The target is a DUF3892 domain-containing protein from Burkholderiales.

Target sequence: MDKTTLITRQPFDVQVMANDRDITATTPVASVKYNADGSGTRTLKDGRTVSGSWRFINPQQTQIEVTGPEGSSRWVVIALSDRIYRKANIDTGVEFIHLPRGQ

Starting binder sequence: MDRSDKMSLEQFYYFLEDVIEEIEKLEKEGLLPKEAVKIMLNFIKFNKEGKITKSEAFSALEVLFGEYGLSDYFEEAVKKQ

Here is the predicted structure of the unmutated complex.
């Protein structure tokens, strides 16, 4: 299965790691849906939605740029499978762990 | 995945020192651009500062070396440990 399909086929529940700590409880994002057209929607814990975009920025599909109202950020894809999608911010080391929603 | 888990913390820091030396050598040889070197060194720095685990740093470095076709150099550093 190609990487775009793995990222876009279903929404993810999100966990966030910073400073070797799980900071998910204090992070406003609850879930994310990425779309094959490069768009995406974050659903916040308070129920609001935030639009943004995503794209691979290299031919190997190992780096992703995400753009939202706050600006752009760049990430290394450190794991991507049918069970998990993990990315780490190249400037901060913050990790987003994406867990496929759906049973 | 479990390869960094087989390293003690001390072995992992020796592994990181080997990786730093390799990154600098590969840059001098023109095999890694400065942008890639900066990103690789950032993940090492994040681990040394306690911002990411050894497994997270190991995974990021493995991916980045592979991006530039340098997986053999990464595997040699792993093998020394």
């Amino acid at each position: 299965m190609d990487k775009t399909t793995l990222i876009t086929r279903q929404p993810f529940d999100v966990q966030v790691m910073a400073n070797d700590r799980d900071i998910t409880a204090t992070t406003p994002v609850a879930s994310v849906k990425y779309n094959a057209d490069g768009s995406g929607t974050r659903t916040l814990k308070d129920g609001r939605t935030v639009s943004g975009s995503w794209r691979f920025i290299n031919p190997q599909q190992t780096q992703i740029e995400v753009t939202g109202p706050e600006g752009s950020s760049r990430w290394v894809v450190i794991a991507l499978s049918d069970r998990i999608y993990r990315k780490a911010n190249i400037d901060t080391g913050v990790e987003f762990i994406h867990l496929p929603r759906g049973q | 995945m479990d390869r960094s888990d087989k390293m003690s913390l001390e072995q992992f820091y020796y592994f990181l020192e080997d990786v730093i030396e390799e990154i600098e050598k590969l840059e001098k040889e023109g095999l890694l651009p400065k942008e890639a070197v900066k990103i690789m060194l950032n993940f090492i720095k994040f681990n040394k500062e306690g911002k990411i685990t050894k497994s997270e740093a190991f995974s990021a470095l493995e991916v980045l070396f592979g991006e530039y076709g340098l997986s053999d150099y990464f595997e040699e550093a792993v093998k020394k440990q």

None of these binders was made or assayed; all structures and binding effects are predictions.

The first mutant alters the binder through S59L, and its predicted affinity falls. In the parent sequence, the best design so far, Ser59 of helix 3 only grazes target Ile78. Leucine might be expected to suit that nonpolar neighbor, but the mutant has no reliably modelled binding mode, so the loss is unexplained.

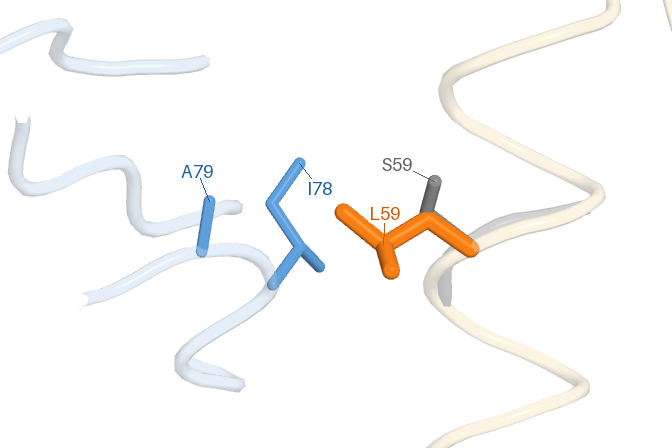
S59L overlaid on the parent pose near target Ile78 and Ala79, with the old side chain gray, the new one orange and target residues blue. Dashes in these pictures mark polar contacts in a single prediction; the text follows the consensus of the predictions, so the two can differ.

K51Y is expected to weaken binding greatly. Lys51, in a binder loop, forms backbone-to-backbone hydrogen bonds with target Asn19 and Asp20. Tyrosine could in principle keep these, so they do not account for the result, and the mutant's own placement is uncertain.

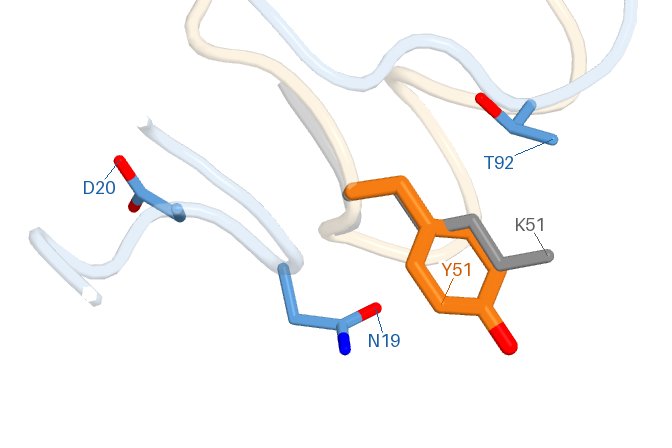
K51Y overlaid on the parent pose, with target Asn19, Asp20 and Thr92.

Should the binder carry F46E, its computed affinity drops sharply. Phe46 of helix 2 lies against the target stretch from Ile90 to Gly93. No dependable complex emerges for the mutant, but glutamate probably sacrifices broad aromatic packing while bringing negative charge toward target Asp91.

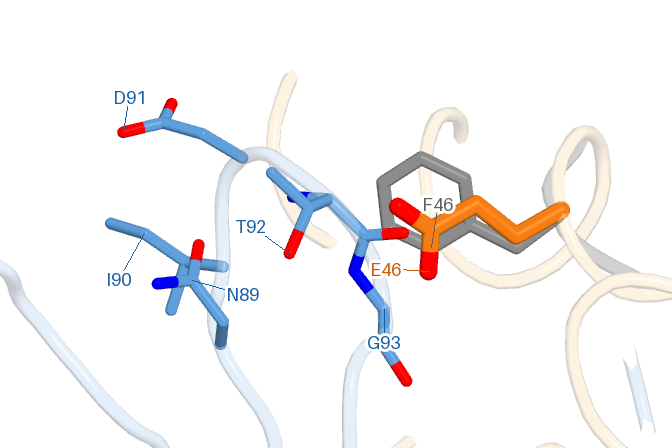
F46E overlaid on the parent pose, with target Asn89 through Gly93.

With V63K, predicted recognition of the target deteriorates severely. Val63 of binder helix 3 rests on target Thr62 and Val76. The lysine's contacts cannot be assigned, though a long, charged side chain plausibly suits this close-packed site poorly.

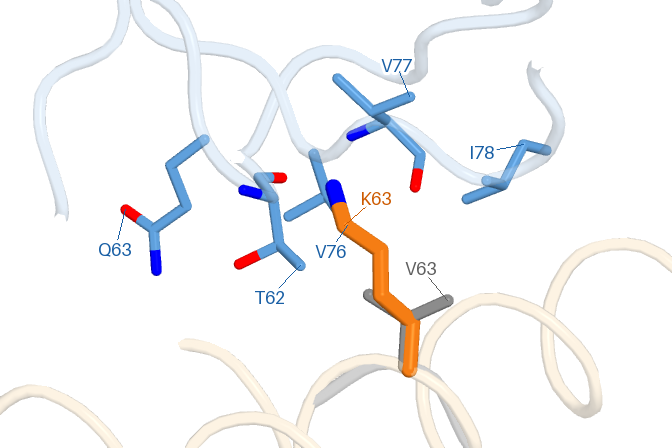
V63K overlaid on the parent pose, with target Thr62, Gln63 and Val76 through Ile78.

The same position is modified through V63T, and modelled affinity again falls steeply, leaving no trustworthy pose. Threonine has nearly the shape of valine, with a hydroxyl replacing a methyl group. Together, the two mutants suggest that the contact with target Thr62 and Val76 depends on nonpolar character.

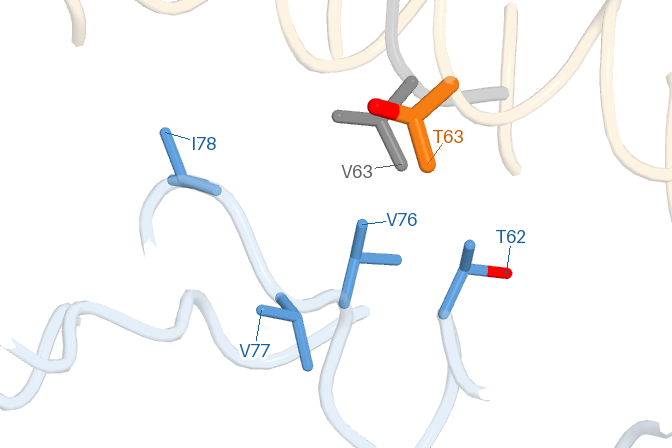
V63T with target Thr62 and Val76 through Ile78.

The prediction for I39V is weaker binding. Ile39 of binder helix 2 meets Ile90 in a target loop. Valine is shorter by a carbon and may reach it less well, although the mutant's bound arrangement is uncertain.

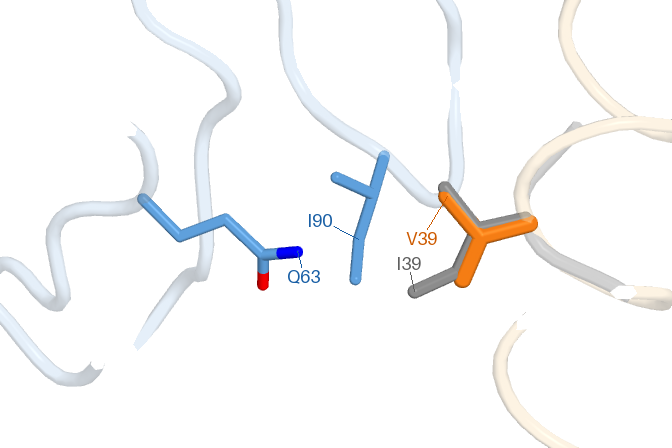
I39V with target Gln63 and Ile90.

If the binder carries A60R, its predicted affinity is far lower. Ala60 of helix 3 makes only marginal contact with target Ile78. The mutant cannot be placed with confidence; a likely reason is that the space beside the target strand cannot accommodate a bulky arginine.

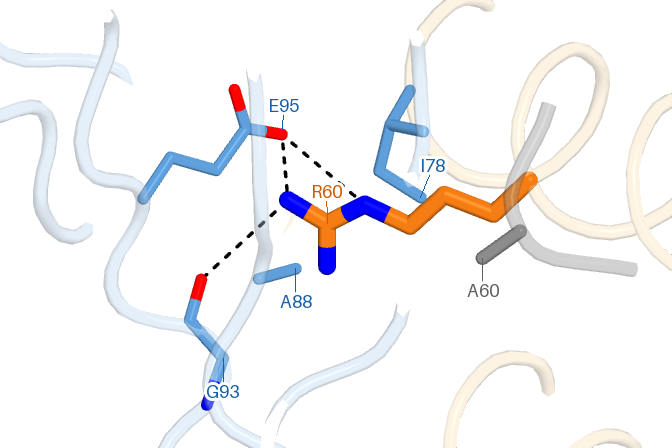
A60R with target Ile78, Ala88, Gly93 and Glu95.

Should I39K be made, recognition is expected to deteriorate sharply. No reliable geometry shows what replaces the contact between binder Ile39 and target Ile90. The penalty exceeds that of valine, consistent with a hydrophobic site that tolerates shortening better than charge.

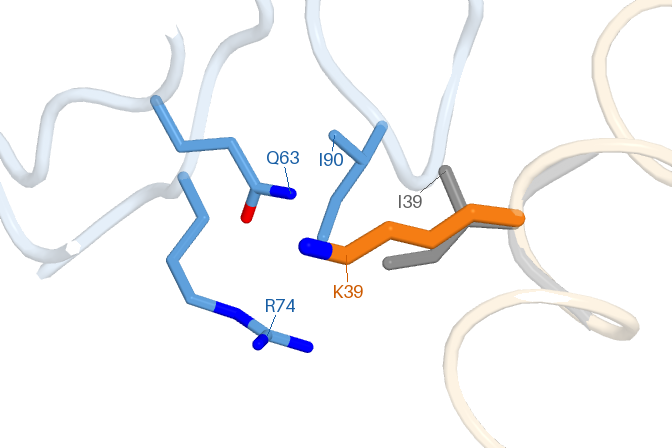
I39K overlaid on the parent pose, with target Gln63, Arg74 and Ile90.

The binder loop is modified through K51Q, and computed affinity falls greatly, with no well-defined complex. As with tyrosine, the parent's backbone bonds to target Asn19 and Asp20 offer no direct explanation. Both substitutions remove a positive charge near that aspartate, which may matter, but no salt bridge is modelled there.

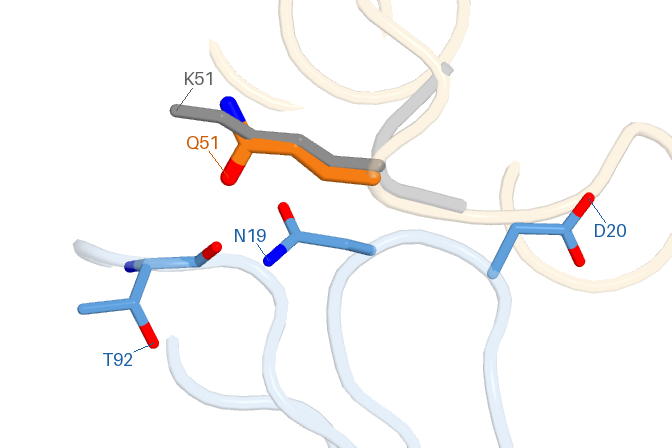
K51Q overlaid on the parent pose, with target Asn19, Asp20 and Thr92.

E56V is predicted to strengthen binding greatly. Glu56 of binder helix 3 sits close to the similarly charged target Glu95, whereas valine packs against target Ile78. The gain probably combines relief of repulsion with new hydrophobic contact. Further along the helix, binder Glu67 shifts its packing from target Gln60 to Thr62 and Gln63. This mutant replaces the starting design as the parent sequence.

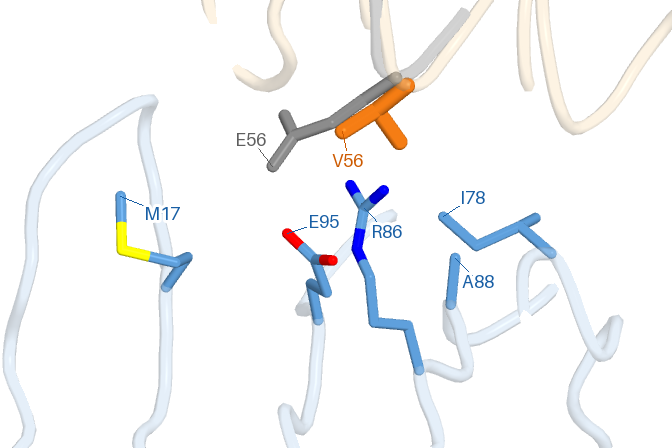
E56V with target Met17, Ile78, Arg86, Ala88 and Glu95.

Should this parent carry E67K, its predicted affinity drops steeply. Glu67 of binder helix 3 hydrogen-bonds to target Asn58, Thr62 and Gln63, and through its backbone to Gln60. Lysine keeps the bonds to Gln60 and Gln63, but merely leans on Asn58 and loses Thr62. Its amine can only donate hydrogen bonds, so it probably cannot stand in for a carboxylate that accepts them.

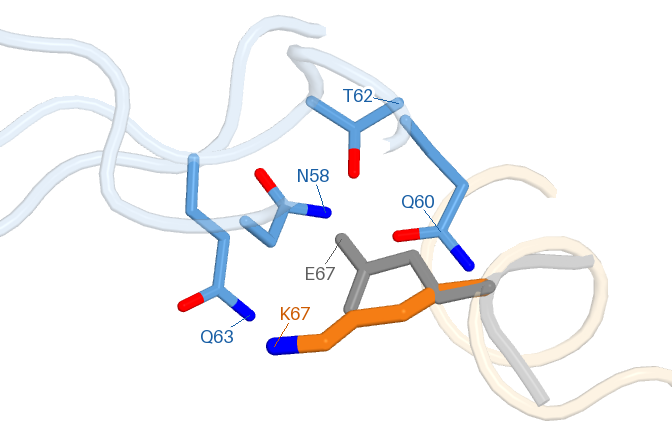
E67K with target Asn58, Gln60, Thr62 and Gln63.

With N42R, modelled recognition continues essentially unaltered. Asn42 of binder helix 2 hydrogen-bonds to the backbone of target Ile90. Arginine exchanges this for a salt bridge with target Asp91, but also approaches the positive target Arg74. These effects appear to cancel, and the parent sequence keeps asparagine.

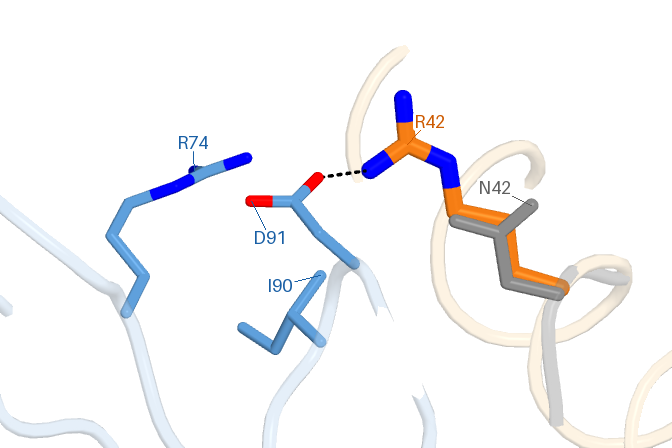
N42R with target Arg74, Ile90 and Asp91.

When the binder is modified through E67Y, its computed affinity falls sharply. Tyrosine lies against target Asn58 and Gln60 but makes none of the glutamate's hydrogen bonds. Aromatic packing seems a poor replacement at this polar patch.

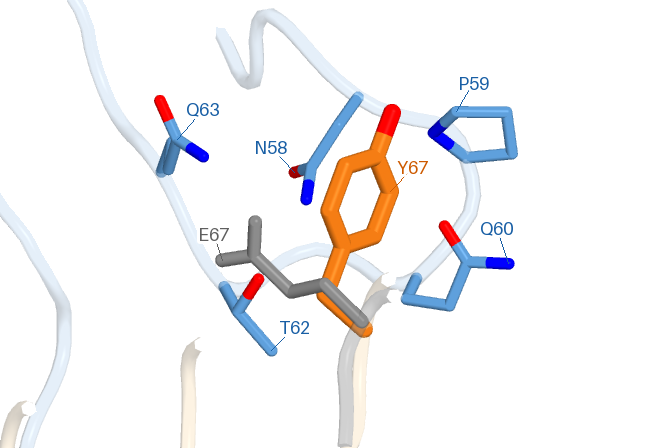
E67Y with target Asn58, Pro59, Gln60, Thr62 and Gln63.

The expectation for E67H is much weaker binding. Histidine hydrogen-bonds to target Asn58, Gln60 and Thr62 and packs against the first two, but loses Gln63. Hydrogen bonding alone thus appears insufficient, and the charge or geometry of glutamate may be what counts.

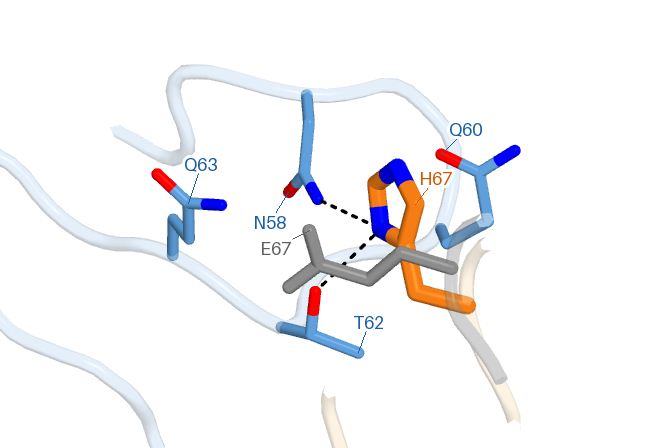
E67H with target Asn58, Gln60, Thr62 and Gln63.

If the binder carries E67L, its predicted affinity is greatly reduced. Leucine touches only target Gln60, and the hydrogen bonds of the parent's glutamate disappear. A nonpolar side chain presumably leaves target Asn58, Thr62 and Gln63 without a suitable partner.

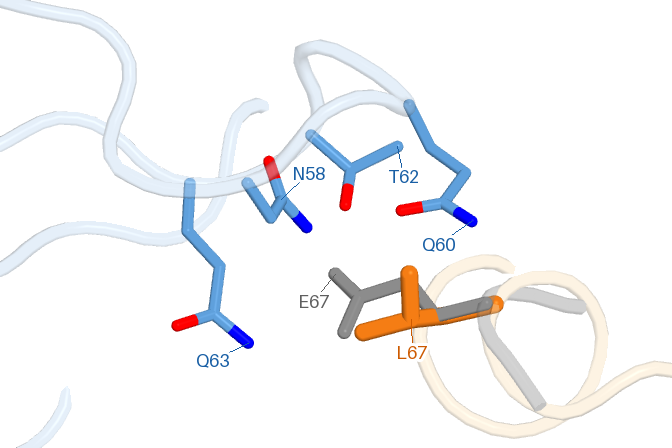
E67L with target Asn58, Gln60, Thr62 and Gln63.

Should A60F be made, computed recognition deteriorates severely. Binder Ala60 only brushes target Val76 and Ile78 in the current parent, while phenylalanine presses on Val76. Helix 2 loses contacts as it does so: binder Phe43 gives up target Val76 and picks up Asn89, and binder Asn42 and Phe46 lose their hydrogen bond and packing, respectively, with target Ile90. Taken with A60R, this suggests that bulk here crowds the surrounding interface.

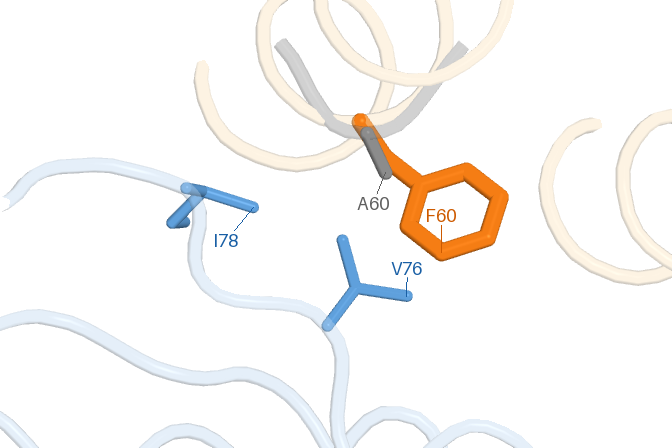
A60F with target Val76 and Ile78.

The parent sequence, which now contains Val56, is modified through S59L, and its predicted affinity rises. Binder Ser59 already rests against target Ile78 in this background, and leucine keeps that partner while probably offering it more nonpolar surface. The same substitution is unfavorable in the starting design, so its benefit depends on E56V, perhaps because valine seats helix 3 better against the target. Leu59 is retained.

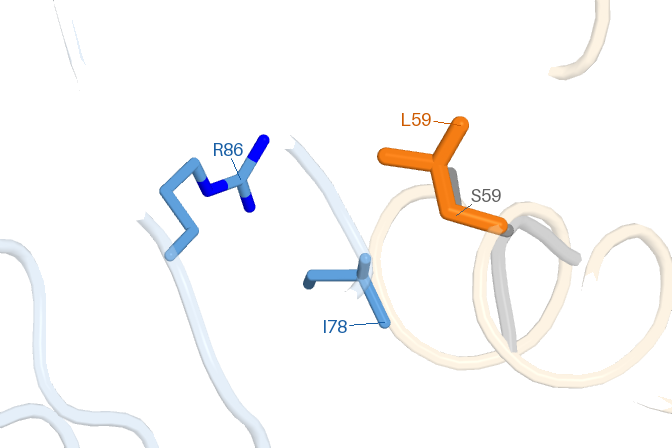
S59L with target Ile78 and Arg86.

The best design of the series carries E56V and S59L. It is predicted to bind far more strongly than the starting design, and its interface is modelled with confidence.

Final binder sequence: MDRSDKMSLEQFYYFLEDVIEEIEKLEKEGLLPKEAVKIMLNFIKFNKEGKITKSVAFLALEVLFGEYGLSDYFEEAVKKQ

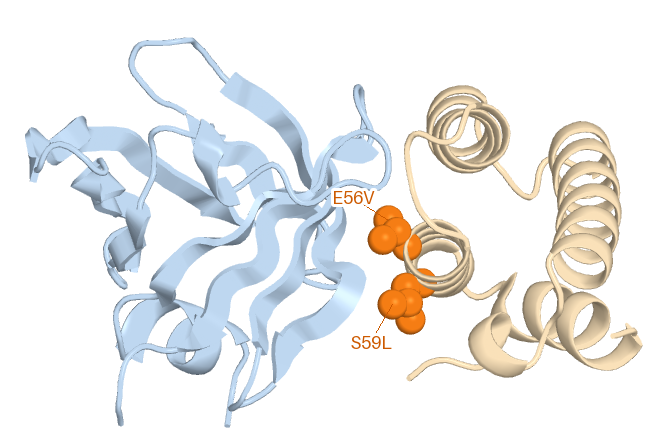
The final complex, with the target pale blue, the binder pale orange and the side chains from E56V and S59L as orange spheres.

The predictions favor a binder that covers the target's nonpolar Val76, Ile78, Ala88 and Ile90 with hydrophobic side chains of matched size. From binder helix 2, Ile39 meets target Ile90, Phe43 spans target Val76, Ala88 and Ile90, and Phe46 covers target Ile90 through Gly93. From helix 3, Val56 and Leu59 share target Ile78, while Val63 and Leu64 share target Val76. Polar contacts complete the interface: glutamate is preferred at binder position 67, facing target Asn58, Gln60, Thr62 and Gln63, and lysine at position 51, whose backbone pairs with target Asn19 and Asp20. Position 42 accepts either asparagine or arginine.

The predictions disfavor a negative charge at binder position 56 beside target Glu95, and leucine at 59 while that glutamate remains. They also weigh against large side chains in place of Ala60, the charged or polar replacements tried at 39, 46 and 63, and even a modest shortening of Ile39.